A nanobody against a glyoxalase superfamily protein

An arginine stands among acidic side chains on a helix of the target, a glyoxalase superfamily protein from Brevundimonas aveniformis. Beside it, strands and a loop offer a more hydrophobic surface. All structures and binding effects described here came from prediction, with no laboratory measurement.

Target sequence: MTDWYARPIFAVADVPVALAYYVDRLGFTCDWSFDEAGVTFVAQVSRAGCEIILGSQWPDRNGQSTLFVSLDLPVLEALRDELETRKVDIEAGWWGYDLMIVADPDGNRLYFPYPNAEVVEAS

Starting nanobody: QVQLVESGGGLVQPGGSLRLSCVASGFTSRRYYDNWFRQAPGKEREFVAGVSSSSSYTYYADSVKGRFTVSRDDAKNTVYLQMNSLKPEDTGVYYCKRLVLRTLKSLWGQGTQVTVSS

Here is the predicted structure of the unmutated complex.
Amino acid sequence: MTDWYARPIFAVADVPVALAYYVDRLGFTCDWSFDEAGVTFVAQVSRAGCEIILGSQWPDRNGQSTLFVSLDLPVLEALRDELETRKVDIEAGWWGYDLMIVADPDGNRLYFPYPNAEVVEAS
Amino acid sequence: QVQLVESGGGLVQPGGSLRLSCVASGFTSRRYYDNWFRQAPGKEREFVAGVSSSSSYTYYADSVKGRFTVSRDDAKNTVYLQMNSLKPEDTGVYYCKRLVLRTLKSLWGQGTQVTVSS
Repeated sequence: MTDWYARPIFAVADVPVALAYYVDRLGFTCDWSFDEAGVTFVAQVSRAGCEIILGSQWPDRNGQSTLFVSLDLPVLEALRDELETRKVDIEAGWWGYDLMIVADPDGNRLYFPYPNAEVVEAS
Repeated sequence: QVQLVESGGGLVQPGGSLRLSCVASGFTSRRYYDNWFRQAPGKEREFVAGVSSSSSYTYYADSVKGRFTVSRDDAKNTVYLQMNSLKPEDTGVYYCKRLVLRTLKSLWGQGTQVTVSS
């Protein structure tokens, strides 16, 4: 691999609990997990090329991560509707973009920007 | 009371044109998206086109790109869908949807029928 390849690590209190949330509520897939003494302490989830590592080895860092996820408008609209149907709490926000914000049980956040007025496309 | 009302649908021959209108009333939000969707009988509702409240961003489904144009007239609180080179596969009920970005809440219009038939 000649290009940089990056995956965020989200600190979570309980990897099995977080894993179930990402898979069952947020529609991710579990890619792999590792156990030690029968306790899962790290796993990777992914959806449509968005890959996140969930780890429980840093309890003082739980819930402090934010990931900025850019989607095309129809994919973003479909995701919003899917999450609403699944009763996932979504929060409106602003960070130079209007945002849909989704938090995991530990408080780690996914920011989904809506395109704004600073981007102009010919049509 | 907030409301979206579509109009401008009808029967048209293949290759023809129609302009749909969606009049918004009762909204106070400054940032929103107005999107057009369509639904053919027995099919799921699909995204057609969208425009931001500033008109600075537009997006089109691949199936309509180059044939349809979304625009807005802020003075009339109206969003338009200009549909050119219409095909039978464009047949369906066309809905406008406004997503208010401050709340992430949306409202659908009632729909207007477009039928493309020879």

Numbering is sequential along each chain, not by an antibody scheme. Swapped residues belong to the binder, and the partners they touch belong to the target. Each variant was made from, and compared with, the incumbent, the best design so far.

The first variant combined Asn35His in CDR1 with Tyr59Leu in CDR2. Asn35 grazed Leu73 and Glu77, while Tyr59 hydrogen-bonded to Asp72 and rested against Asp72, Leu73 and Pro74. It was a far poorer predicted binder, with no reliable placement. Losing the broad ring may have mattered, as may the bulkier histidine.

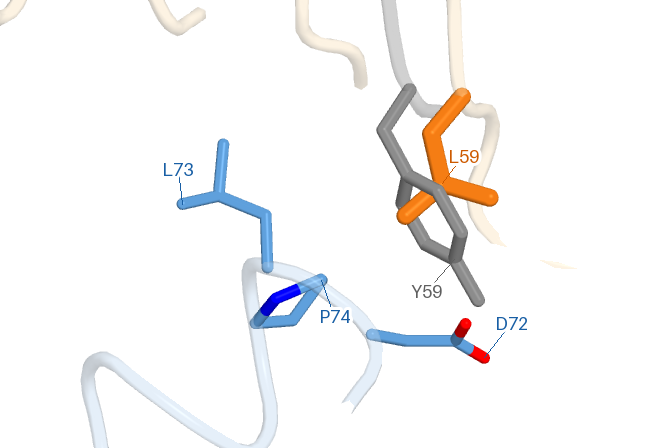
Tyr59Leu beside Asp72, Leu73 and Pro74, with the old side chain gray, the new one orange and target residues blue. Here and below, any dashes link polar atoms that lie close in one sampled model; the text counts only contacts that most of the models share.

Leu99Arg and Leu104Asp changed CDR3. Leu99 lay against Arg80 and Tyr114; Leu104 covered Ile90, Ala92, Met100 and Tyr114, its backbone hydrogen-bonding to Arg80. The modelled interface deteriorated sharply, leaving no dependable pose. Charges were probably costly to bury here, especially an arginine facing Arg80.

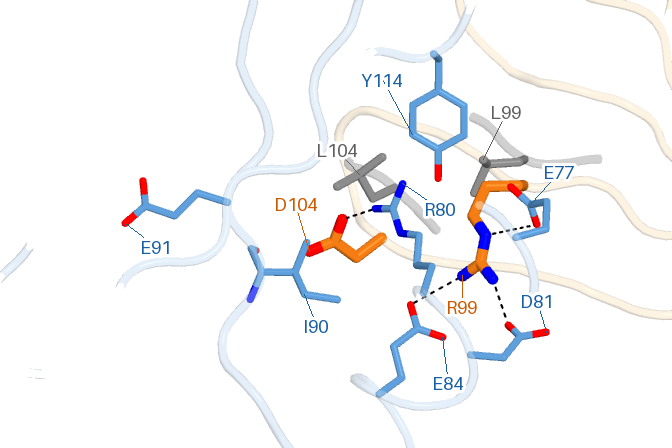
Leu104Asp and Leu99Arg near the target's Arg80, Ile90 and Tyr114.

Arg102Glu and Ser106Thr altered CDR3 residues that only brushed Ala92 and Arg80, respectively. The variant was a better predicted binder and became the incumbent. Glu102 stayed peripheral, while Thr106 packed against Arg80, perhaps helped by its extra methyl group. Binder Arg31 lost contact with Trp94, and binder Leu99 with Arg80. Neither swap could be credited alone.

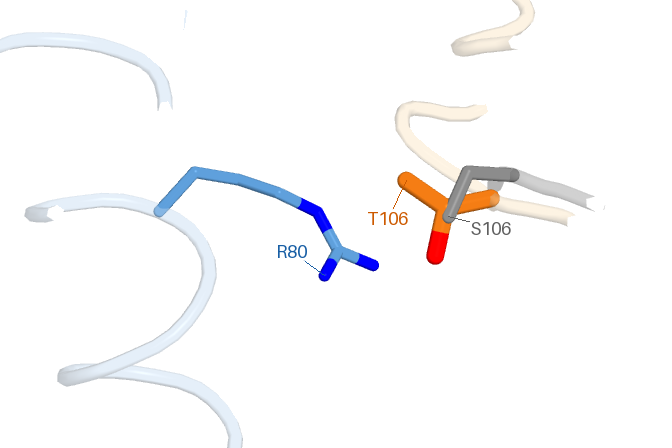
Ser106Thr beside the target's Arg80.

Next came Arg31Leu, Tyr33Leu and Tyr59Ile. Arg31 formed a salt bridge with Asp98. Tyr33 touched Leu73, Tyr114 and Pro115, hydrogen-bonding to the proline's backbone, and Tyr59 still held Asp72, Leu73 and Pro74. This was expected to be a much weaker binder, and its position was uncertain. Removing a charge pair and both rings plausibly left too little to anchor it.

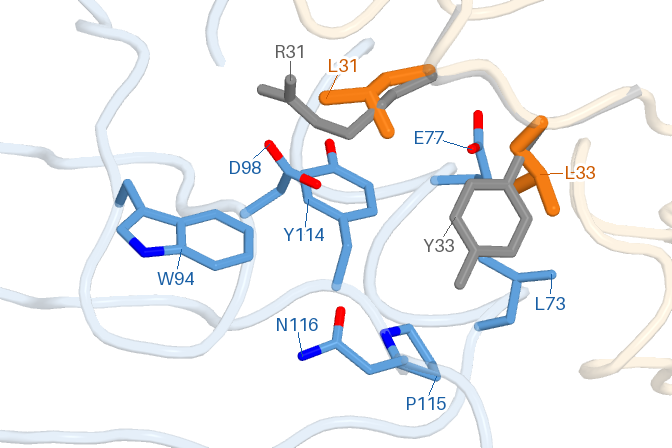
Tyr33Leu and Arg31Leu, overlaid on the earlier pose, near the target's Leu73, Asp98, Tyr114 and Pro115.

Tyr57Thr, Leu101Ile and Leu104Phe were tried together. Tyr57 lay on Leu73 and Pro115, Leu101 on Asp98 and Tyr114, and Leu104 on the hydrophobic patch around Met100. The modelled interface deteriorated greatly, and the pose shifted. Phe104 spread across more of the strands, but Thr57 kept no steady contact and Ile101 only skimmed Asp98. These side chains, branched close to the backbone, may have lacked reach.

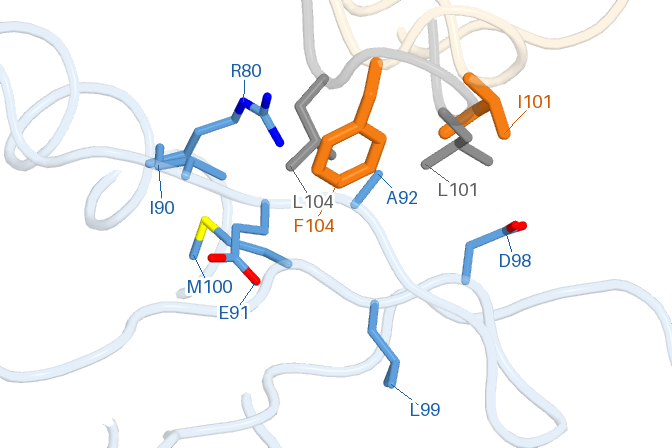
Leu104Phe and Leu101Ile near the target's Arg80, Ala92, Asp98 and Met100.

Another variant joined Tyr59Phe, Lys97Leu and Leu104Asn. Tyr59 supplied the hydrogen bond to Asp72, Lys97 made salt bridges with Glu77 and Asp81, and Leu104 covered its patch. The result was a much poorer predicted binder with no trustworthy pose. Leucine could not pair with the acidic helix, a likely cost, though the other swaps may have contributed.

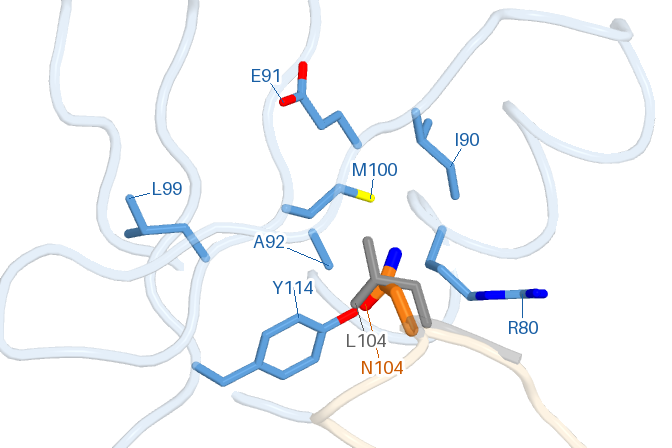
Leu104Asn, overlaid on the earlier pose, near the target's Arg80, Ile90 and Met100.

Glu102Tyr and Lys105Asp replaced residues that scarcely reached Ala92 and Arg80, respectively. A far weaker binder was expected from this pair. The new side chains touched the same partners just as lightly, so the contacts did not explain the result.

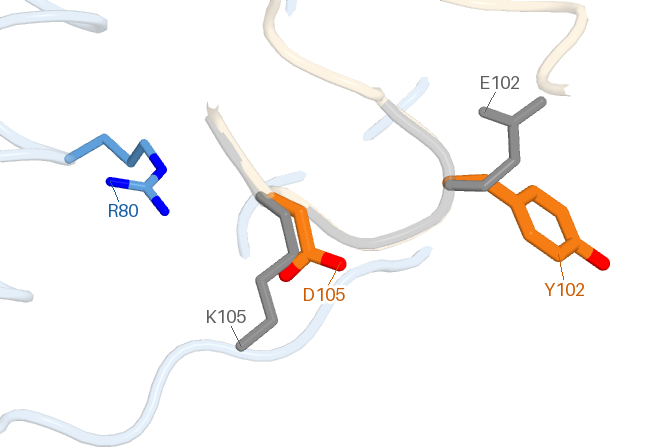
Glu102Tyr and Lys105Asp with the target's Arg80.

Tyr57Leu was paired with Leu104Gln. Tyr57 still rested on Leu73 and Pro115, and Leu104 on Ile90, Ala92, Met100 and Tyr114. The modelled interface improved, and this variant took over as incumbent. Leu57 retained Pro115. Gln104 kept the backbone bond to Arg80, packed on Ala92, Leu99 and Met100, and added hydrogen bonds to Arg80 and the backbone of target Leu99. Glutamine's length probably let it pack while satisfying its amide, although Leu57 may share the credit.

Elsewhere, binder Asn35 met Glu77, and framework Phe37 and Arg45 engaged Asp81, while binder Tyr59 left Asp72. The same changes had accompanied the variant containing Tyr57Thr, so they were not sufficient on their own.

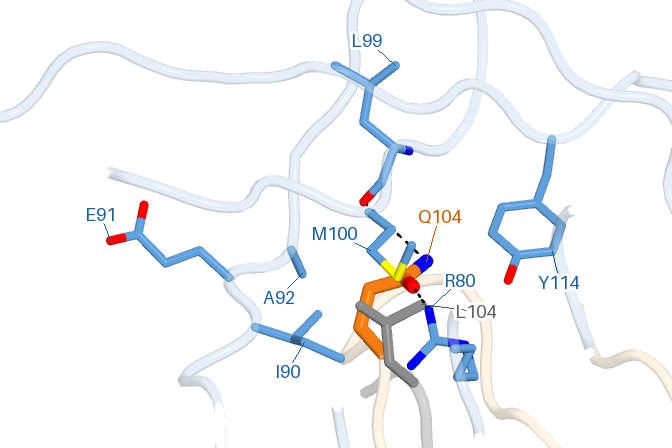
Leu104Gln among the target's Arg80, Ala92, Leu99 and Met100.

Ser29Asp, Arg30Ser and Tyr33Phe all fell in CDR1. The first two positions had no steady partner; Tyr33 touched Leu73 and Tyr114 and hydrogen-bonded to the Pro115 backbone. Expected to be a stronger binder, this became the incumbent. Phe33 packed against all three residues, suggesting that the ring mattered more than its hydroxyl. Binder Ser56 and Leu57 gained contacts with Ala117. Asp29 and Ser30 stayed clear of the target but could have helped indirectly.

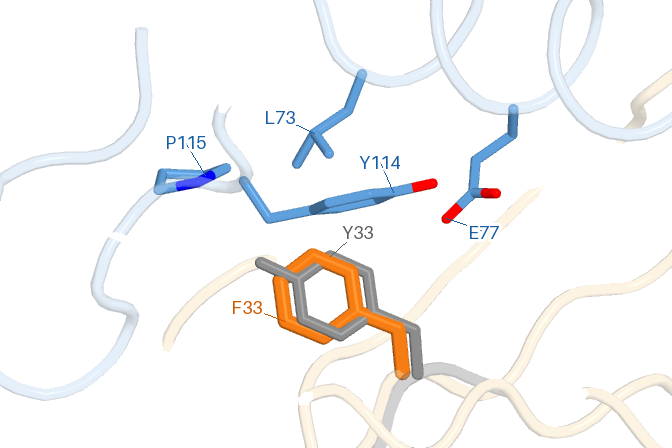
Tyr33Phe near the target's Leu73, Tyr114 and Pro115.

Asn35Asp, Ser54Phe and Gln104Phe each replaced a hydrogen-bonding side chain: Asn35 bonded to Glu77, Ser54 to Glu118, and Gln104 to Arg80 and target Leu99. The variant was a far poorer predicted binder and adopted a different pose. Phe54 landed on Ile90 and Ala92, Phe104 moved to Leu73 and the Tyr114 loop, and Asp35 sat near the like-charged Asp98. Losing those polar links may have unseated the original arrangement.

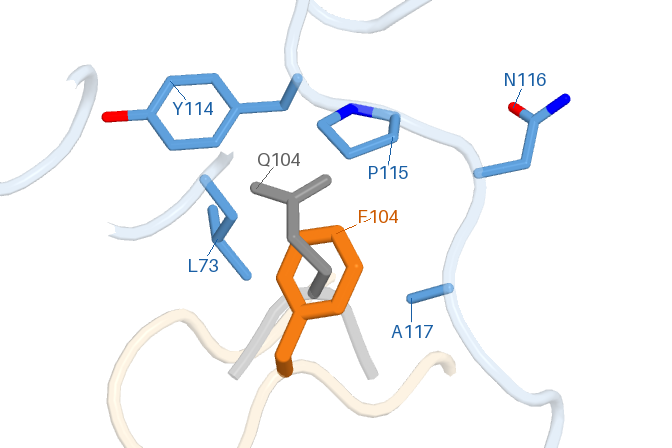
Gln104Phe, with the earlier binder overlaid on the new pose, near the target's Leu73, Tyr114 and Pro115.

Ser56Gly accompanied Gln104Phe in the following variant. Ser56 hydrogen-bonded to the Ala117 backbone, and Gln104 linked Arg80 to the strands. The modelled interface deteriorated severely, and no convincing pose emerged. Glycine may have loosened CDR2, while phenylalanine lacked glutamine's bonding amide.

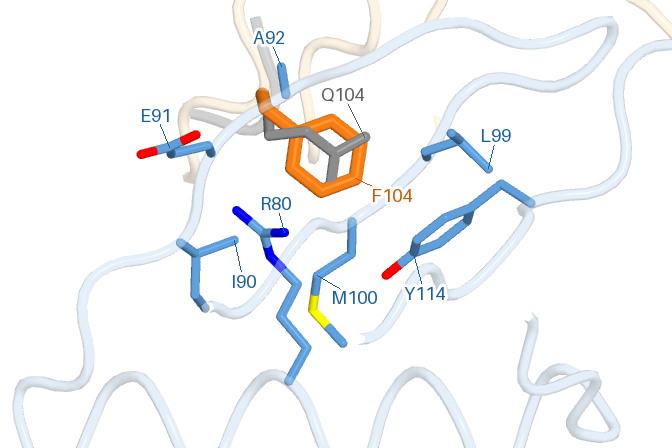
Gln104Phe near the target's Arg80, Ala92, Leu99 and Met100.

Ser56Ile with Gln104Phe replaced the same partners of Ala117 and Arg80. This too was expected to be a much weaker binder. Ile56 touched Val119, and binder Leu57 lost Ala117. Phe104 kept the backbone bond to Arg80 and packed widely, including on Ile90, Met100 and Tyr114. Extra packing apparently did not repay the hydrogen bonds lost at both positions.

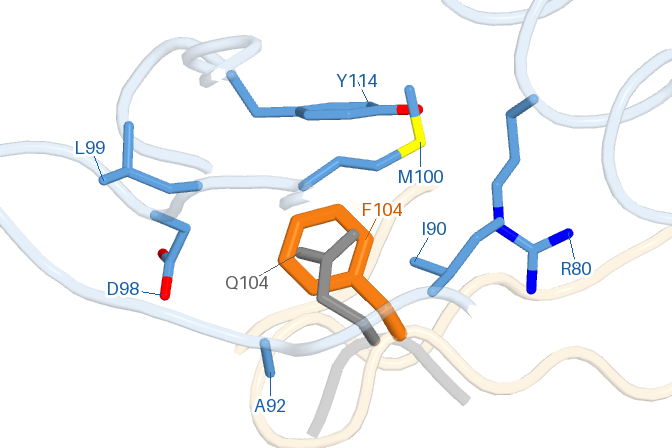
Gln104Phe beside the target's Arg80, Ile90, Met100 and Tyr114.

Ser54Lys and Gln104Tyr replaced the serine bonded to Glu118 and the glutamine bonded to Arg80 and target Leu99. The pair gave a much poorer predicted binder that could not be placed with confidence. Lysine might in principle pair with Glu118, but either larger side chain could have fitted badly.

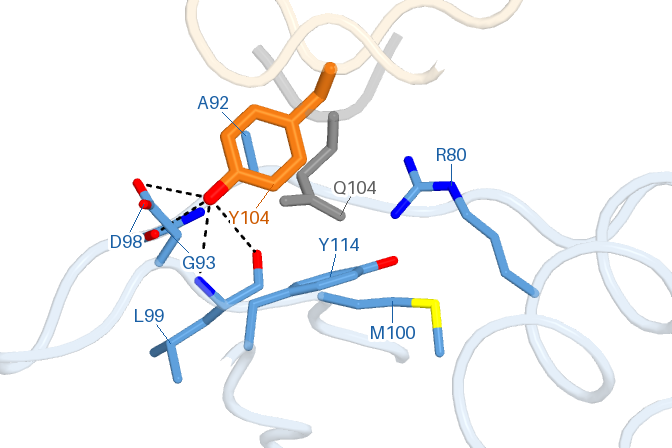
Gln104Tyr near the target's Arg80, Asp98, Leu99 and Met100.

Arg31His and Asn35Leu changed the salt-bridge partner of Asp98 and a hydrogen-bond partner of Glu77. The modelled interface deteriorated. His31 made no lasting contact, Leu35 touched Glu77 without bonding to it, and binder Ser56 lost its bond to Ala117. The acidic partners probably favored the original donors.

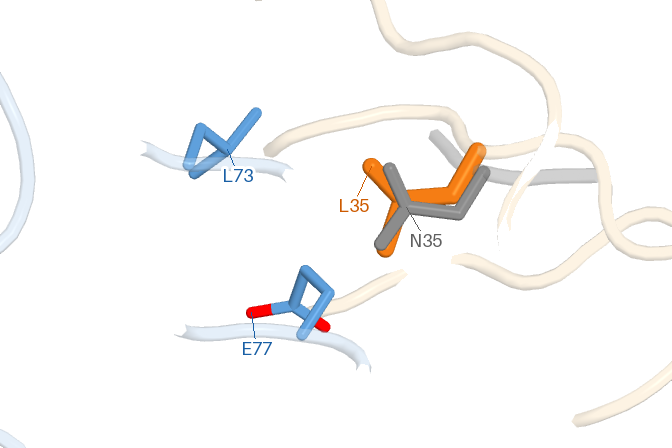
Asn35Leu beside the target's Leu73 and Glu77.

Leu57Phe came with Leu99Lys. Leu57 rested on Pro115 and Ala117, and binder Leu99 on Arg80 and Tyr114. The variant was expected to be a far weaker binder, and its pose was unresolved. As with arginine earlier, a positive charge at position 99 may have been repelled by Arg80, though Phe57 could also have contributed.

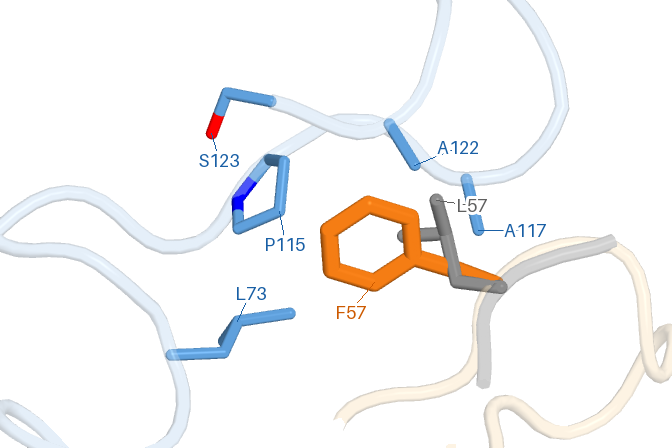
Leu57Phe, overlaid on the earlier pose, near the target's Leu73, Pro115 and Ala117.

Leu99Ile and Gln104Leu altered the leucine against Arg80 and Tyr114 and the glutamine bonded to Arg80 and the strand backbone. The modelled interface deteriorated markedly. Ile99 kept the same partners, and Leu104 returned to its original patch without glutamine's side-chain bonds. Binder Asn35 and Phe37 also lost packing against the acidic helix. Since earlier incumbents had carried Leu104, the missing amide may not have been the whole cause.

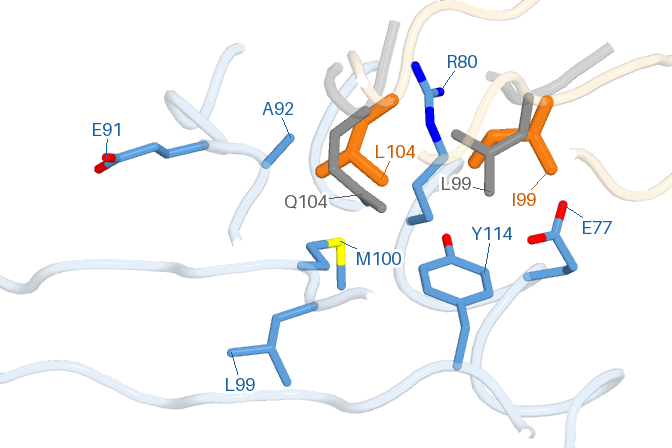
Gln104Leu and Leu99Ile near the target's Arg80, Leu99, Met100 and Tyr114.

The best design overall was therefore the incumbent carrying Ser29Asp, Arg30Ser, Tyr33Phe, Tyr57Leu, Arg102Glu, Leu104Gln and Ser106Thr. It was a far better predicted binder than the start, with a confidently modelled interface.

Final nanobody: QVQLVESGGGLVQPGGSLRLSCVASGFTDSRYFDNWFRQAPGKEREFVAGVSSSSSLTYYADSVKGRFTVSRDDAKNTVYLQMNSLKPEDTGVYYCKRLVLETQKTLWGQGTQVTVSS

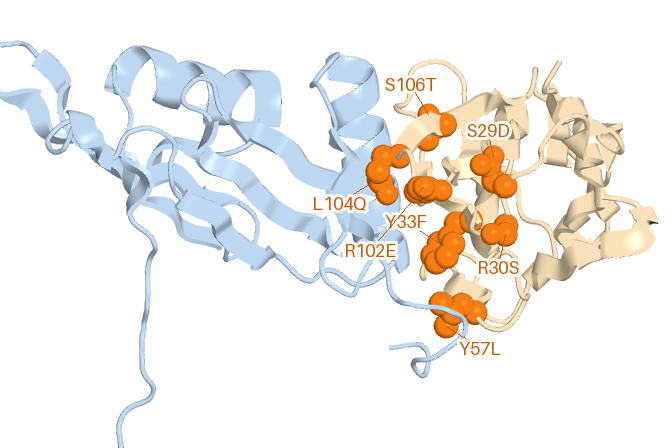
The final complex, with the target pale blue, the binder pale orange and side chains that differ from the start as orange spheres.

The predictions favored a hydrophobic core, with binder Phe33, Leu57, Tyr59, Leu99 and Leu101 covering the surface formed by target Leu73, Pro74, Tyr114 and Pro115. Around it, they favored positive or hydrogen-bonding partners for the target's acids: Arg31 for Asp98, Asn35 and Lys97 for Glu77, Arg45 for Asp81, Thr106 for Glu84 and Ser54 for Glu118. Binder Ser56 held the Ala117 backbone, and framework Phe37, Phe47 and Trp108 lay against the helix. At binder position 104, they favored glutamine, long and neutral, able to bond to both target Arg80 and the neighboring strand.

The changes to avoid, on these predictions, were a positive charge at binder position 99, aromatic or short polar residues at 104, loss of the rings at 33 and 59, and removal of the polar partners of the target's acids. Every swap was made alongside others, so these preferences remain inferences from combinations.